The target was a Type I restriction enzyme R protein N-terminal domain-containing protein from Gammaproteobacteria.

Target sequence: MNAVGNKVFQALTRFLKQDLDLLEIDANERTITHRVAIYLQELFPEMDVDCEYNRDDHDPKEMYLPGGEGDAYDTDAQTVYPDIIVHRRKTGENLLVMEFKKTSSRVDDKKDFMKLHEFKTQLRYQYAIFVEFDVGFSSIGISRVEWVNA

Starting minibinder sequence: QSFSQEIMEIIPKYETKKERKKAFRKFLRKKLKDLDDDDDDDREELERFLRNAFRLAELFYKANNDDDDDD

The predicted pose of the binder on its target:
């Protein structure tokens, strides 16, 4: 497993050890994101770990996402808010982007994977990972981990 | 080393999910037996964590090493 993957694994295991109660109560996704980002920052001390950060250099992070309407050619840039990134601000060093989803979410995960793909291709993130959390009473933990290759 | 790293080292030693689960159960029994605190709550907490960490390690192994999907 590469060094980035190993650190993500360590951060997630620390979350499972310290914050499993958040999954039991189906806590807001932002709460889960915040806890994992704390652990990631400790594992990447020379980088900036940010949640829902919308700047690329001096400008908002924007990507061209395929439109949901009948117009496949909607090329308007959209400000994007990744759940977690590991980067060095004001540089081109974009190391890791993460998207989280809870099993209680009714939103299709296709858009999450499209965002991760575009983070790699348009904003040149080196690593992109999707993580799904099991929430609720009967099964808690992490149910999916997927790298996005582009 | 950490429990998470020890668990990650179990996964590649065995070819089948059944063998990995058997090896993990042996690891789990040993760690629970070595626990200095006999408090049932501490034992349950450690077991829950180790089981979740093992499941996560399997997910990472599959994500990193199962190239039958898309390369």
């Amino acid at each position: 497993m590469n060094a980035v993957g190993n650190k993500v694994f360590q951060a997630l295991t620390r979350f499972l050890k310290q914050d499993l109660d958040l999954l039991e109560i189906d806590a807001n996704e932002r709460t889960i994101t915040h806890r994992v980002a704390i652990y990631l920052q400790e594992l990447f001390p020379e980088m900036d770990v940010d949640c829902e950060y919308n700047r690329d250099d001096h400008d908002p992070k924007e990507m061209y996402l395929p439109g949901g309407e009948g117009d496949a050619y909607d090329t308007d840039a959209q400000t994007v808010y990744p759940d977690i990134i590991v980067h060095r601000r004001k540089t081109g060093e974009n190391l890791l982007v993460m998207e989280f989803k809870k099993t209680s979410s009714r939103v299709d995960d296709k858009k999450d994977f499209m965002k991760l793909h575009e983070f790699k291709t348009q904003l040149r993130y080196q690593y992109a990972i999707f993580v799904e959390f099991d929430v609720g009473f009967s099964s808690i933990g992490i149910s999916r981990v997927e790298w996005v290759n582009a | 080393q950490s429990f998470s790293q020890e668990i990650m080292e179990i996964i590649p030693k065995y070819e089948t999910k059944k063998e990995r689960k058997k090896a993990f159960r042996k690891f789990l029994r040993k760690k629970l037996k070595d626990l200095d605190d006999d408090d049932d709550d501490d034992r349950e907490e450690l077991e829950r964590f180790l089981r979740n960490a093992f499941r996560l390690a399997e997910l990472f192994y599959k994500a990193n090493n199962d190239d039958d999907d898309d390369d």

All structures and binding changes described here were computed predictions, not measurements.

The first variant changed leucine 59 to aspartate in helix 3 of the binder, where the leucine lay against target strand residues Ile142, Ser143, Arg144 and Val145. With this change, predicted binding fell sharply, and the starting design remained the parent sequence. Asp59 only grazed target Val145, and binder Leu56 and Phe60 lost some contacts, although a few new ones formed elsewhere. A short, charged side chain was probably a poor cover for this partly nonpolar strand.

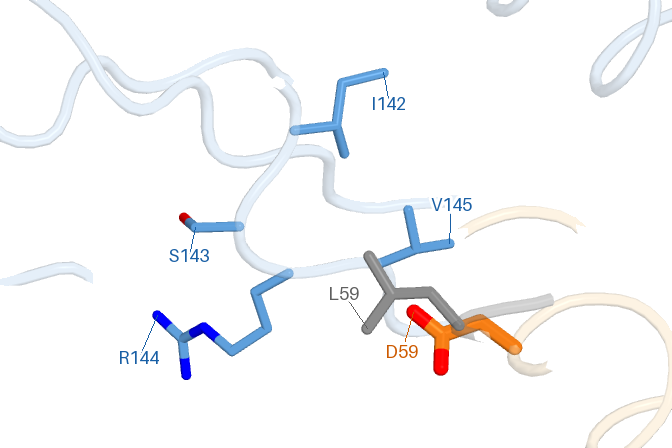
Leucine 59 to aspartate, with the old side chain in gray, the new one in orange and target Ile142, Ser143, Arg144 and Val145 in blue. Dashes in these pictures mark polar contacts in a single prediction; a bond that most other predictions lack is treated as absent in the text.

The second variant combined serine 4 to glycine, proline 12 to glutamate, aspartate 36 to lysine and phenylalanine 49 to tyrosine. Ser4, in binder helix 1, touched target Phe9 and Thr13, while Phe49, in helix 3, touched target Thr13, Leu16 and Lys17. Compared with the parent sequence, predicted binding was equivalent, and the changes were dropped. Gly4 scarcely reached Phe9, Tyr49 kept Leu16 and Lys17, and binder positions 12 and 36 had no lasting target contact before or after.

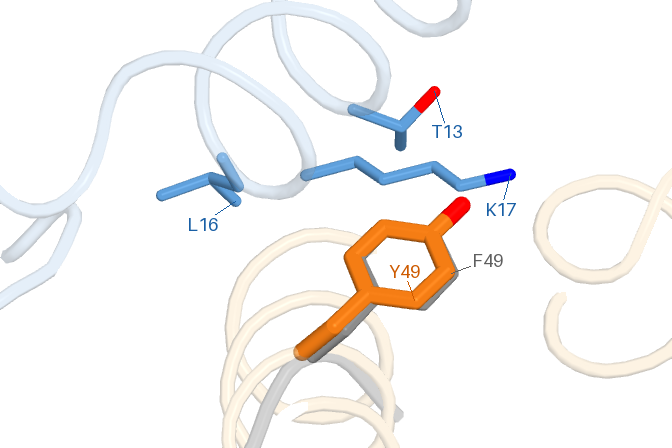
Phenylalanine 49 to tyrosine, beside target Thr13, Leu16 and Lys17.

Next came asparagine 52 to leucine, at a helix 3 position that rested on target Leu16. The predicted interaction gained strength, and this variant became the parent sequence. Leu52 kept that contact and also reached target Leu20. Replacing a polar amide with a hydrocarbon side chain likely gave these two leucines of the target helix a more suitable partner.

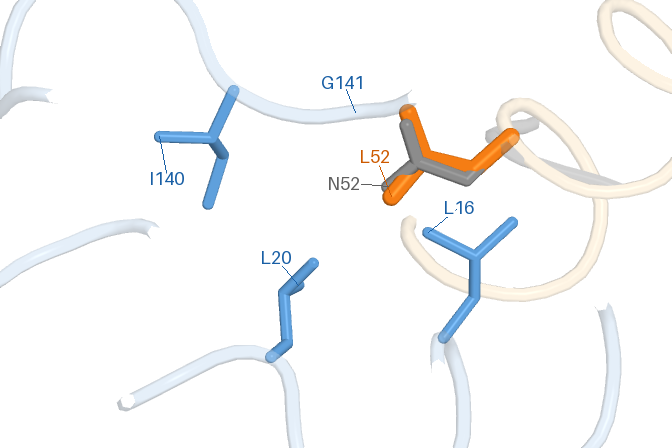
Asparagine 52 to leucine, with target Leu16, Leu20, Ile140 and Gly141.

Four changes were then made in helix 3: phenylalanine 49 to tyrosine, arginine 55 to glutamine, leucine 56 to phenylalanine and phenylalanine 60 to asparagine. Binder Arg55 only brushed target Ile142, but Leu56 sat against target Phe9, Leu12 and Ile142, and Phe60 against target Met1, Val8, Phe9, Leu12, Ile129 and Val145. With these changes, predicted binding dropped steeply, and none was kept. Phe56 spread over more of the target, but Tyr49 held only Lys17, Gln55 made no stable contact, and Asn60 had just Phe9 and a hydrogen bond to target Trp147. The loss of nonpolar packing at position 60 was a plausible cause, though it was not isolated here.

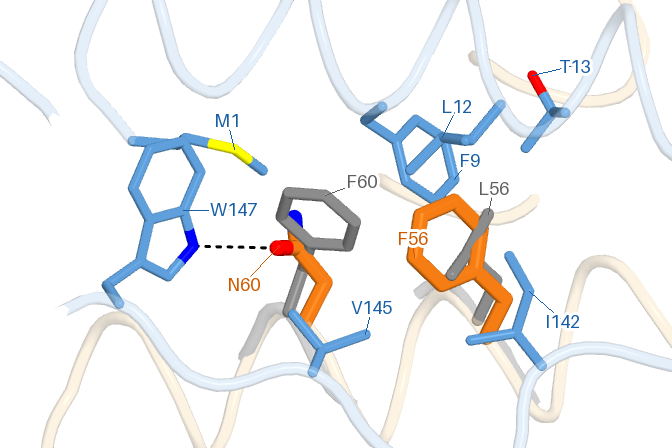
Leucine 56 to phenylalanine and phenylalanine 60 to asparagine, among target residues including Phe9, Leu12, Ile142, Val145 and Trp147.

Another variant joined glutamine 1 to threonine, away from the interface, with leucine 52 to serine, leucine 56 to methionine and phenylalanine 60 to methionine. The three helix 3 residues had covered a nonpolar surface that included target Leu20, Leu12 and Ile129. Against the parent sequence, the variant was predicted to be far worse and was discarded. Met56 added contacts, and binder Arg55 formed a salt bridge with target Asp134, but Ser52 lost target Leu20 and Met60 lost target Val8, Leu12 and Ile129. The gains apparently could not repay the thinner packing at positions 52 and 60.

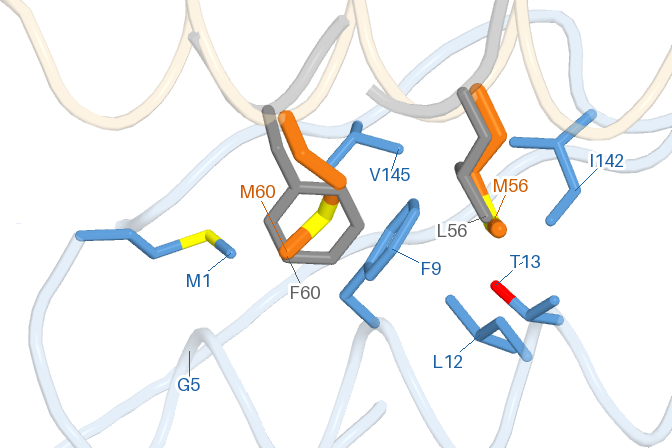
Phenylalanine 60 to methionine and leucine 56 to methionine, among target residues including Met1, Phe9, Leu12, Ile142 and Val145.

Glutamate 9 to alanine altered a helix 1 residue of the binder that had no persistent target contact. The modelled interaction kept about the strength of the parent sequence, which was retained. Ala9 also stayed clear of the target, consistent with a position that mattered little to the interface.

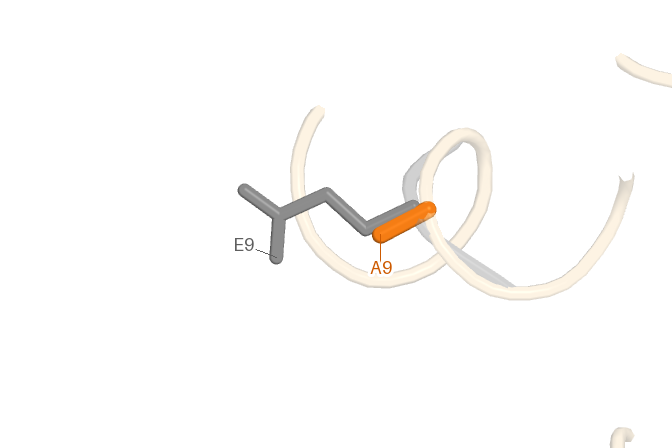
Glutamate 9 to alanine, with no target residue near enough to be drawn.

Phenylalanine 49 to arginine replaced the ring that lay along target Thr13, Leu16 and Lys17. When this change was made, predicted binding went down markedly, and it was rejected. Arg49 touched target Lys17 and Leu20 and hydrogen-bonded to the Lys17 backbone, but left Thr13 and Leu16. Losing the ring and placing a positive charge beside a lysine may both have been costly.

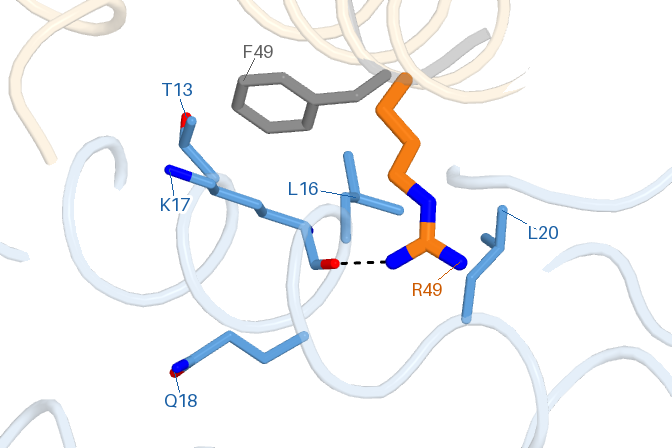
Phenylalanine 49 to arginine, with target Thr13, Leu16, Lys17, Gln18 and Leu20.

Farther along helix 3, asparagine 64 to alanine removed a side chain that touched target Met1 and hydrogen-bonded to target Trp147. Relative to the parent sequence, computed binding was much the same, and the change was not adopted. Ala64 made only glancing contact with Trp147. The hydrogen bond seemed to be worth little, as is common where water can take over a lost partner's role.

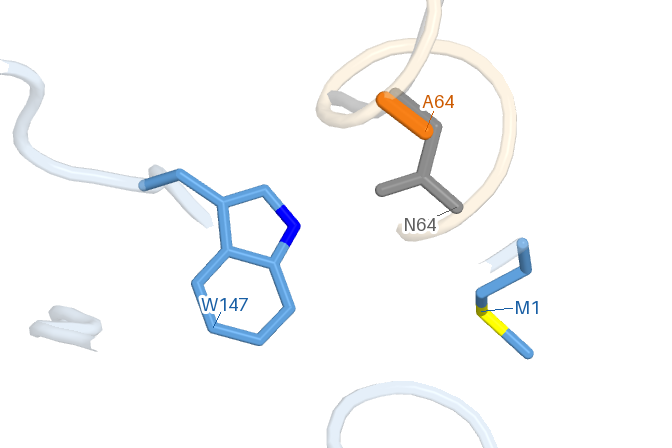
Asparagine 64 to alanine, near target Met1 and Trp147.

Phenylalanine 49 to tyrosine was then tested alone, adding a hydroxyl to the ring beside target Thr13, Leu16 and Lys17. The predicted interaction held roughly its former strength, and the parent sequence stood. Tyr49 lay against Thr13 and Lys17. Since tyrosine lost Leu16 without penalty, the arginine result was probably due to its charge or lack of a ring more than to that particular contact.

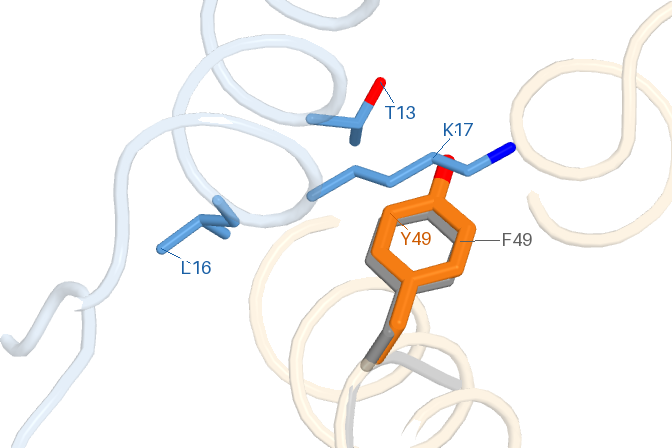
Phenylalanine 49 to tyrosine as a single change, with target Thr13, Leu16 and Lys17.

The next variant carried glutamate 6 to glutamine, methionine 8 to tryptophan, phenylalanine 49 to tyrosine and aspartate 71 to glutamine. Binder Met8, in helix 1, touched target Met1 and Phe9, whereas binder Glu6 and Asp71 had no regular target partners. With these changes, predicted binding went up, and all four entered the parent sequence. Trp8 covered target Met1, Gly5, Asn6 and Phe9, and binder Ser4 and Gln5 gained hydrogen bonds to target Gln10, although binder Phe60 lost Met1. The broad tryptophan ring was the likeliest contributor, because Gln6 and Gln71 stayed off the target and Tyr49 had been neutral alone, but no variant tested it separately.

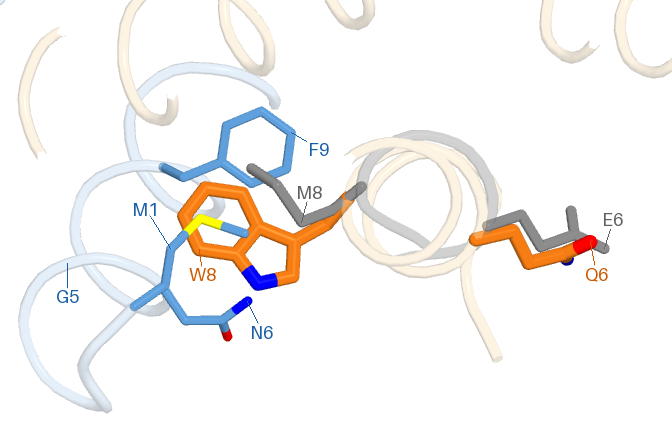
Methionine 8 to tryptophan and glutamate 6 to glutamine, with target Met1, Gly5, Asn6 and Phe9.

Proline 12 to phenylalanine, leucine 52 to glutamine, leucine 56 to phenylalanine and tyrosine 61 to glutamine followed as a group. Binder Leu52 now touched target Leu20, Leu56 still met target Phe9, Leu12 and Ile142, Tyr61 skimmed target Met1, and Pro12 lay outside the interface. Beside the parent sequence, this variant was predicted to bind far worse, and it was set aside. Gln52 added a hydrogen bond to the backbone of target Ile140 and Phe56 reached target Leu16 and Val145, while binder Ser4 and Gln5 lost contacts. Both variants containing Phe56 fared badly, so its bulk may have disturbed the fit, but each carried other changes too.

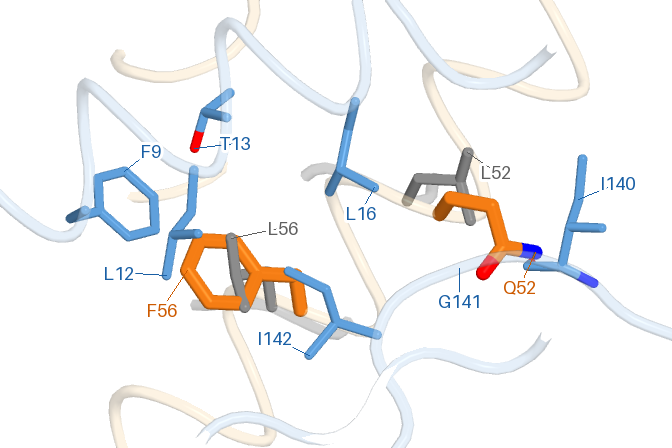
Leucine 56 to phenylalanine and leucine 52 to glutamine, among target residues including Phe9, Leu12, Leu16, Ile140 and Ile142.

Phenylalanine 60 to glutamate replaced a ring surrounded by target Gly5, Val8, Phe9, Leu12, Ile129, Val145 and Trp147. The modelled interaction lost strength, so phenylalanine was retained. Glu60 touched only Phe9, and binder Ser4 and Asn64 each lost some packing. This nonpolar pocket between the target's helix and strands presumably offered little compensation for drawing a carboxylate out of water.

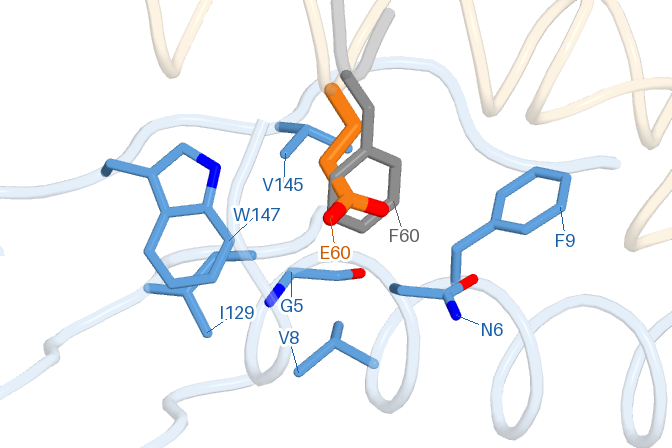
Phenylalanine 60 to glutamate, among target residues including Val8, Phe9, Ile129, Val145 and Trp147.

A further variant combined serine 4 to leucine, arginine 48 to tyrosine, phenylalanine 60 to methionine and tyrosine 61 to threonine. Ser4 had hydrogen-bonded to target Gln10, and Arg48, in helix 3, had touched target Leu20 and formed a salt bridge with target Glu24. Phe60 had filled its pocket, with Tyr61 at the margin. With these changes, predicted binding declined, and none was carried forward. Leu4 kept its packing without the hydrogen bond, Tyr48 lost the salt bridge, and Thr61 had no settled contact. Met60 made a backbone hydrogen bond to target Trp147 but again missed target Leu12 and Ile129. Any of these losses could have contributed.

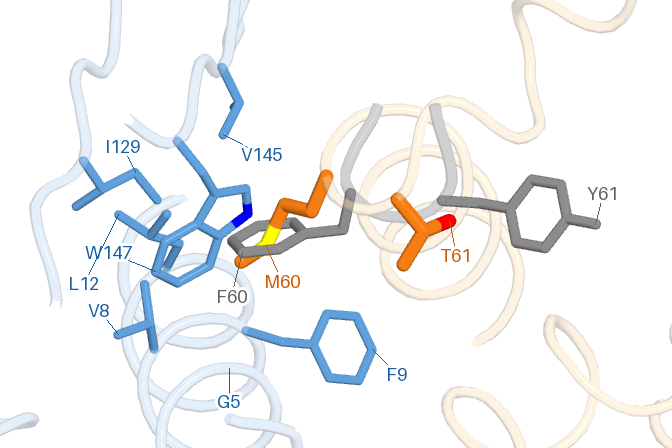
Phenylalanine 60 to methionine and tyrosine 61 to threonine, among target residues including Val8, Phe9, Leu12, Ile129 and Val145.

Tyrosine 49 to aspartate, leucine 52 to methionine, alanine 57 to serine and asparagine 64 to leucine were made together in helix 3. Tyr49 had touched target Thr13 and Lys17, Leu52 target Leu20, Ala57 target Phe9, and Asn64 target Met1 and Trp147. Compared with the parent sequence, predicted binding was worse, and the variant was dropped. Met52, Ser57 and Leu64 all stayed in contact, but Asp49 kept only Lys17, and neighboring binder Arg48 lost both its packing and its salt bridge. The result fitted a preference for a ring at position 49, without isolating it.

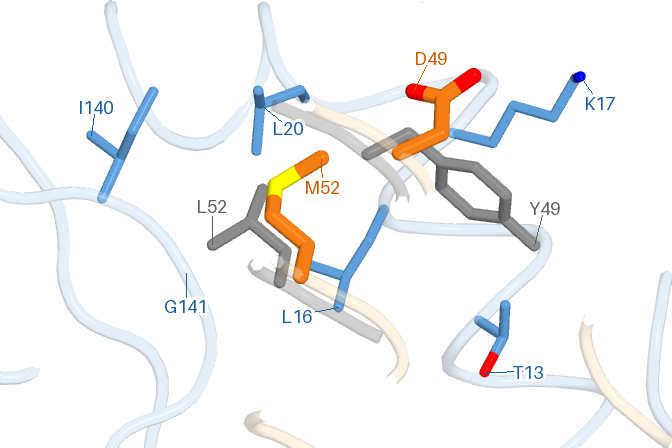
Leucine 52 to methionine and tyrosine 49 to aspartate, among target residues including Thr13, Leu16, Lys17 and Leu20.

Another combination comprised serine 4 to valine, leucine 52 to isoleucine, arginine 55 to lysine and alanine 63 to glutamate. Ser4 had met target Phe9, Gln10 and Thr13, Leu52 target Leu20, and Ala63 target Val145, while Arg55 had only faint contacts. When these changes were made, expected binding went down, leaving the parent sequence in place. Glu63 reached target Glu146 and hydrogen-bonded to the backbone of target Trp147, Val4 lacked the Gln10 hydrogen bond, Ile52 shifted to target Leu16, and Lys55 remained marginal. Repulsion between the two glutamates was one possible cause among several.

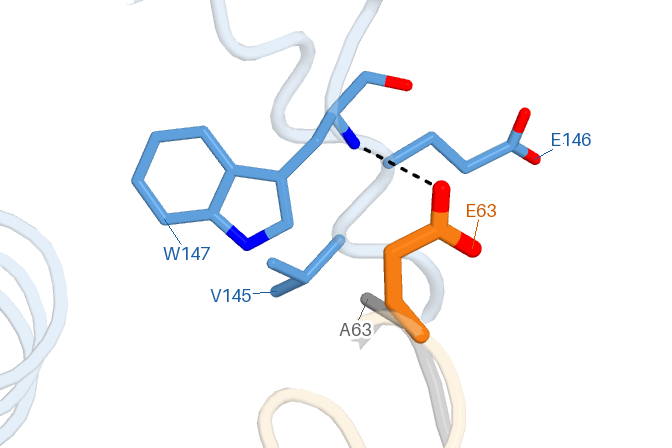
Alanine 63 to glutamate, beside target Val145, Glu146 and Trp147.

Leucine 56 to arginine changed the helix 3 residue seated against target Phe9, Leu12 and Ile142. The predicted interaction lost a great deal of strength, and leucine was kept. The variant could not be placed reliably on the target, so no new contacts could be assigned. A long, charged side chain was probably incompatible with this nonpolar center of the interface.

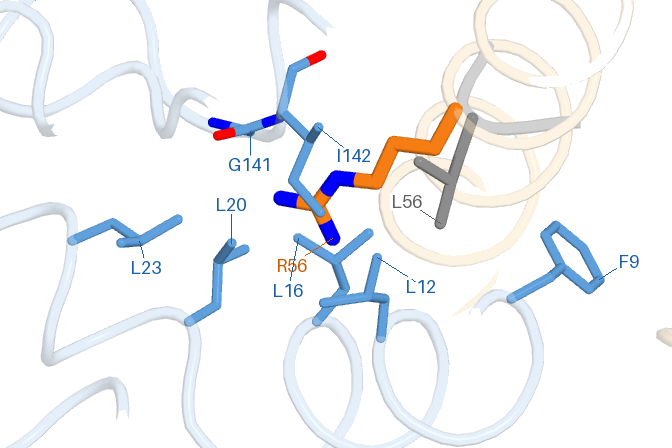
Leucine 56 to arginine, laid onto the parent sequence's pose, among target residues including Phe9, Leu12, Leu16 and Ile142.

Alanine 63 to leucine enlarged the small helix 3 residue resting on target Val145. Against the parent sequence, predicted binding was about equal, and the change was not taken up. Leu63 found no consistent target contact, and a few contacts shifted elsewhere, suggesting that extra bulk had nothing useful to fill here.

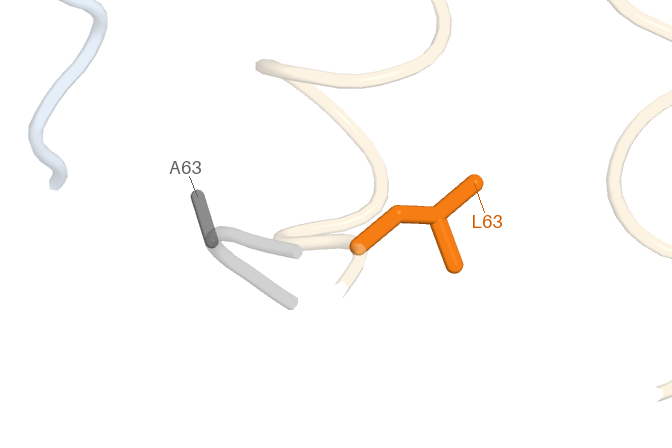
Alanine 63 to leucine, with the old binder laid onto the new pose and no target residue close enough to be drawn.

The best design overall carried asparagine 52 to leucine, glutamate 6 to glutamine, methionine 8 to tryptophan, phenylalanine 49 to tyrosine and aspartate 71 to glutamine. It was predicted to bind better than the starting design, with a confidently modelled interface.

Final sequence: QSFSQQIWEIIPKYETKKERKKAFRKFLRKKLKDLDDDDDDDREELERYLRLAFRLAELFYKANNDDDDDQ

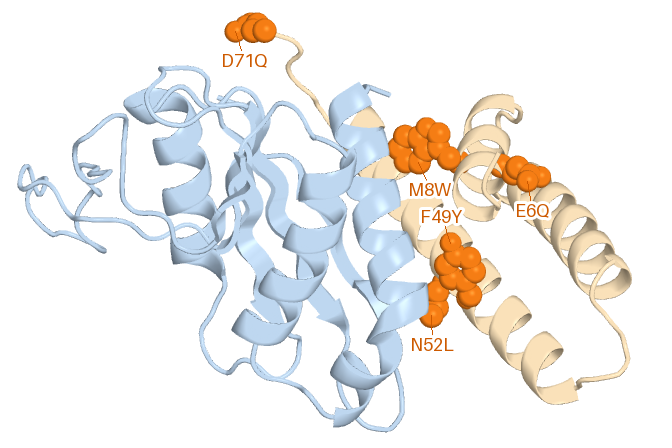
The whole final complex, with the target in pale blue, the binder in pale orange and side chains that differ from the start as orange spheres.

The predictions favored a binder that laid a nonpolar face of helix 3 across the target helix bearing Phe9, Leu12 and Leu20 and the strand bearing Ile142 and Val145. On the binder, this meant leucines at positions 52, 56 and 59, phenylalanine at 60, and either phenylalanine or tyrosine at 49. Tryptophan at 8 probably extended that surface, while the hydrogen bonds of binder Ser4 and Gln5 and the salt bridge of binder Arg48 may have helped at its rim, although that evidence came only from combined changes. The single changes at binder positions 9, 63 and 64 made little difference. The predictions most clearly disfavored the charged residues tried at 49, 56, 59 and 60, and variants that traded this nonpolar packing for new hydrogen bonds were predicted to bind more weakly.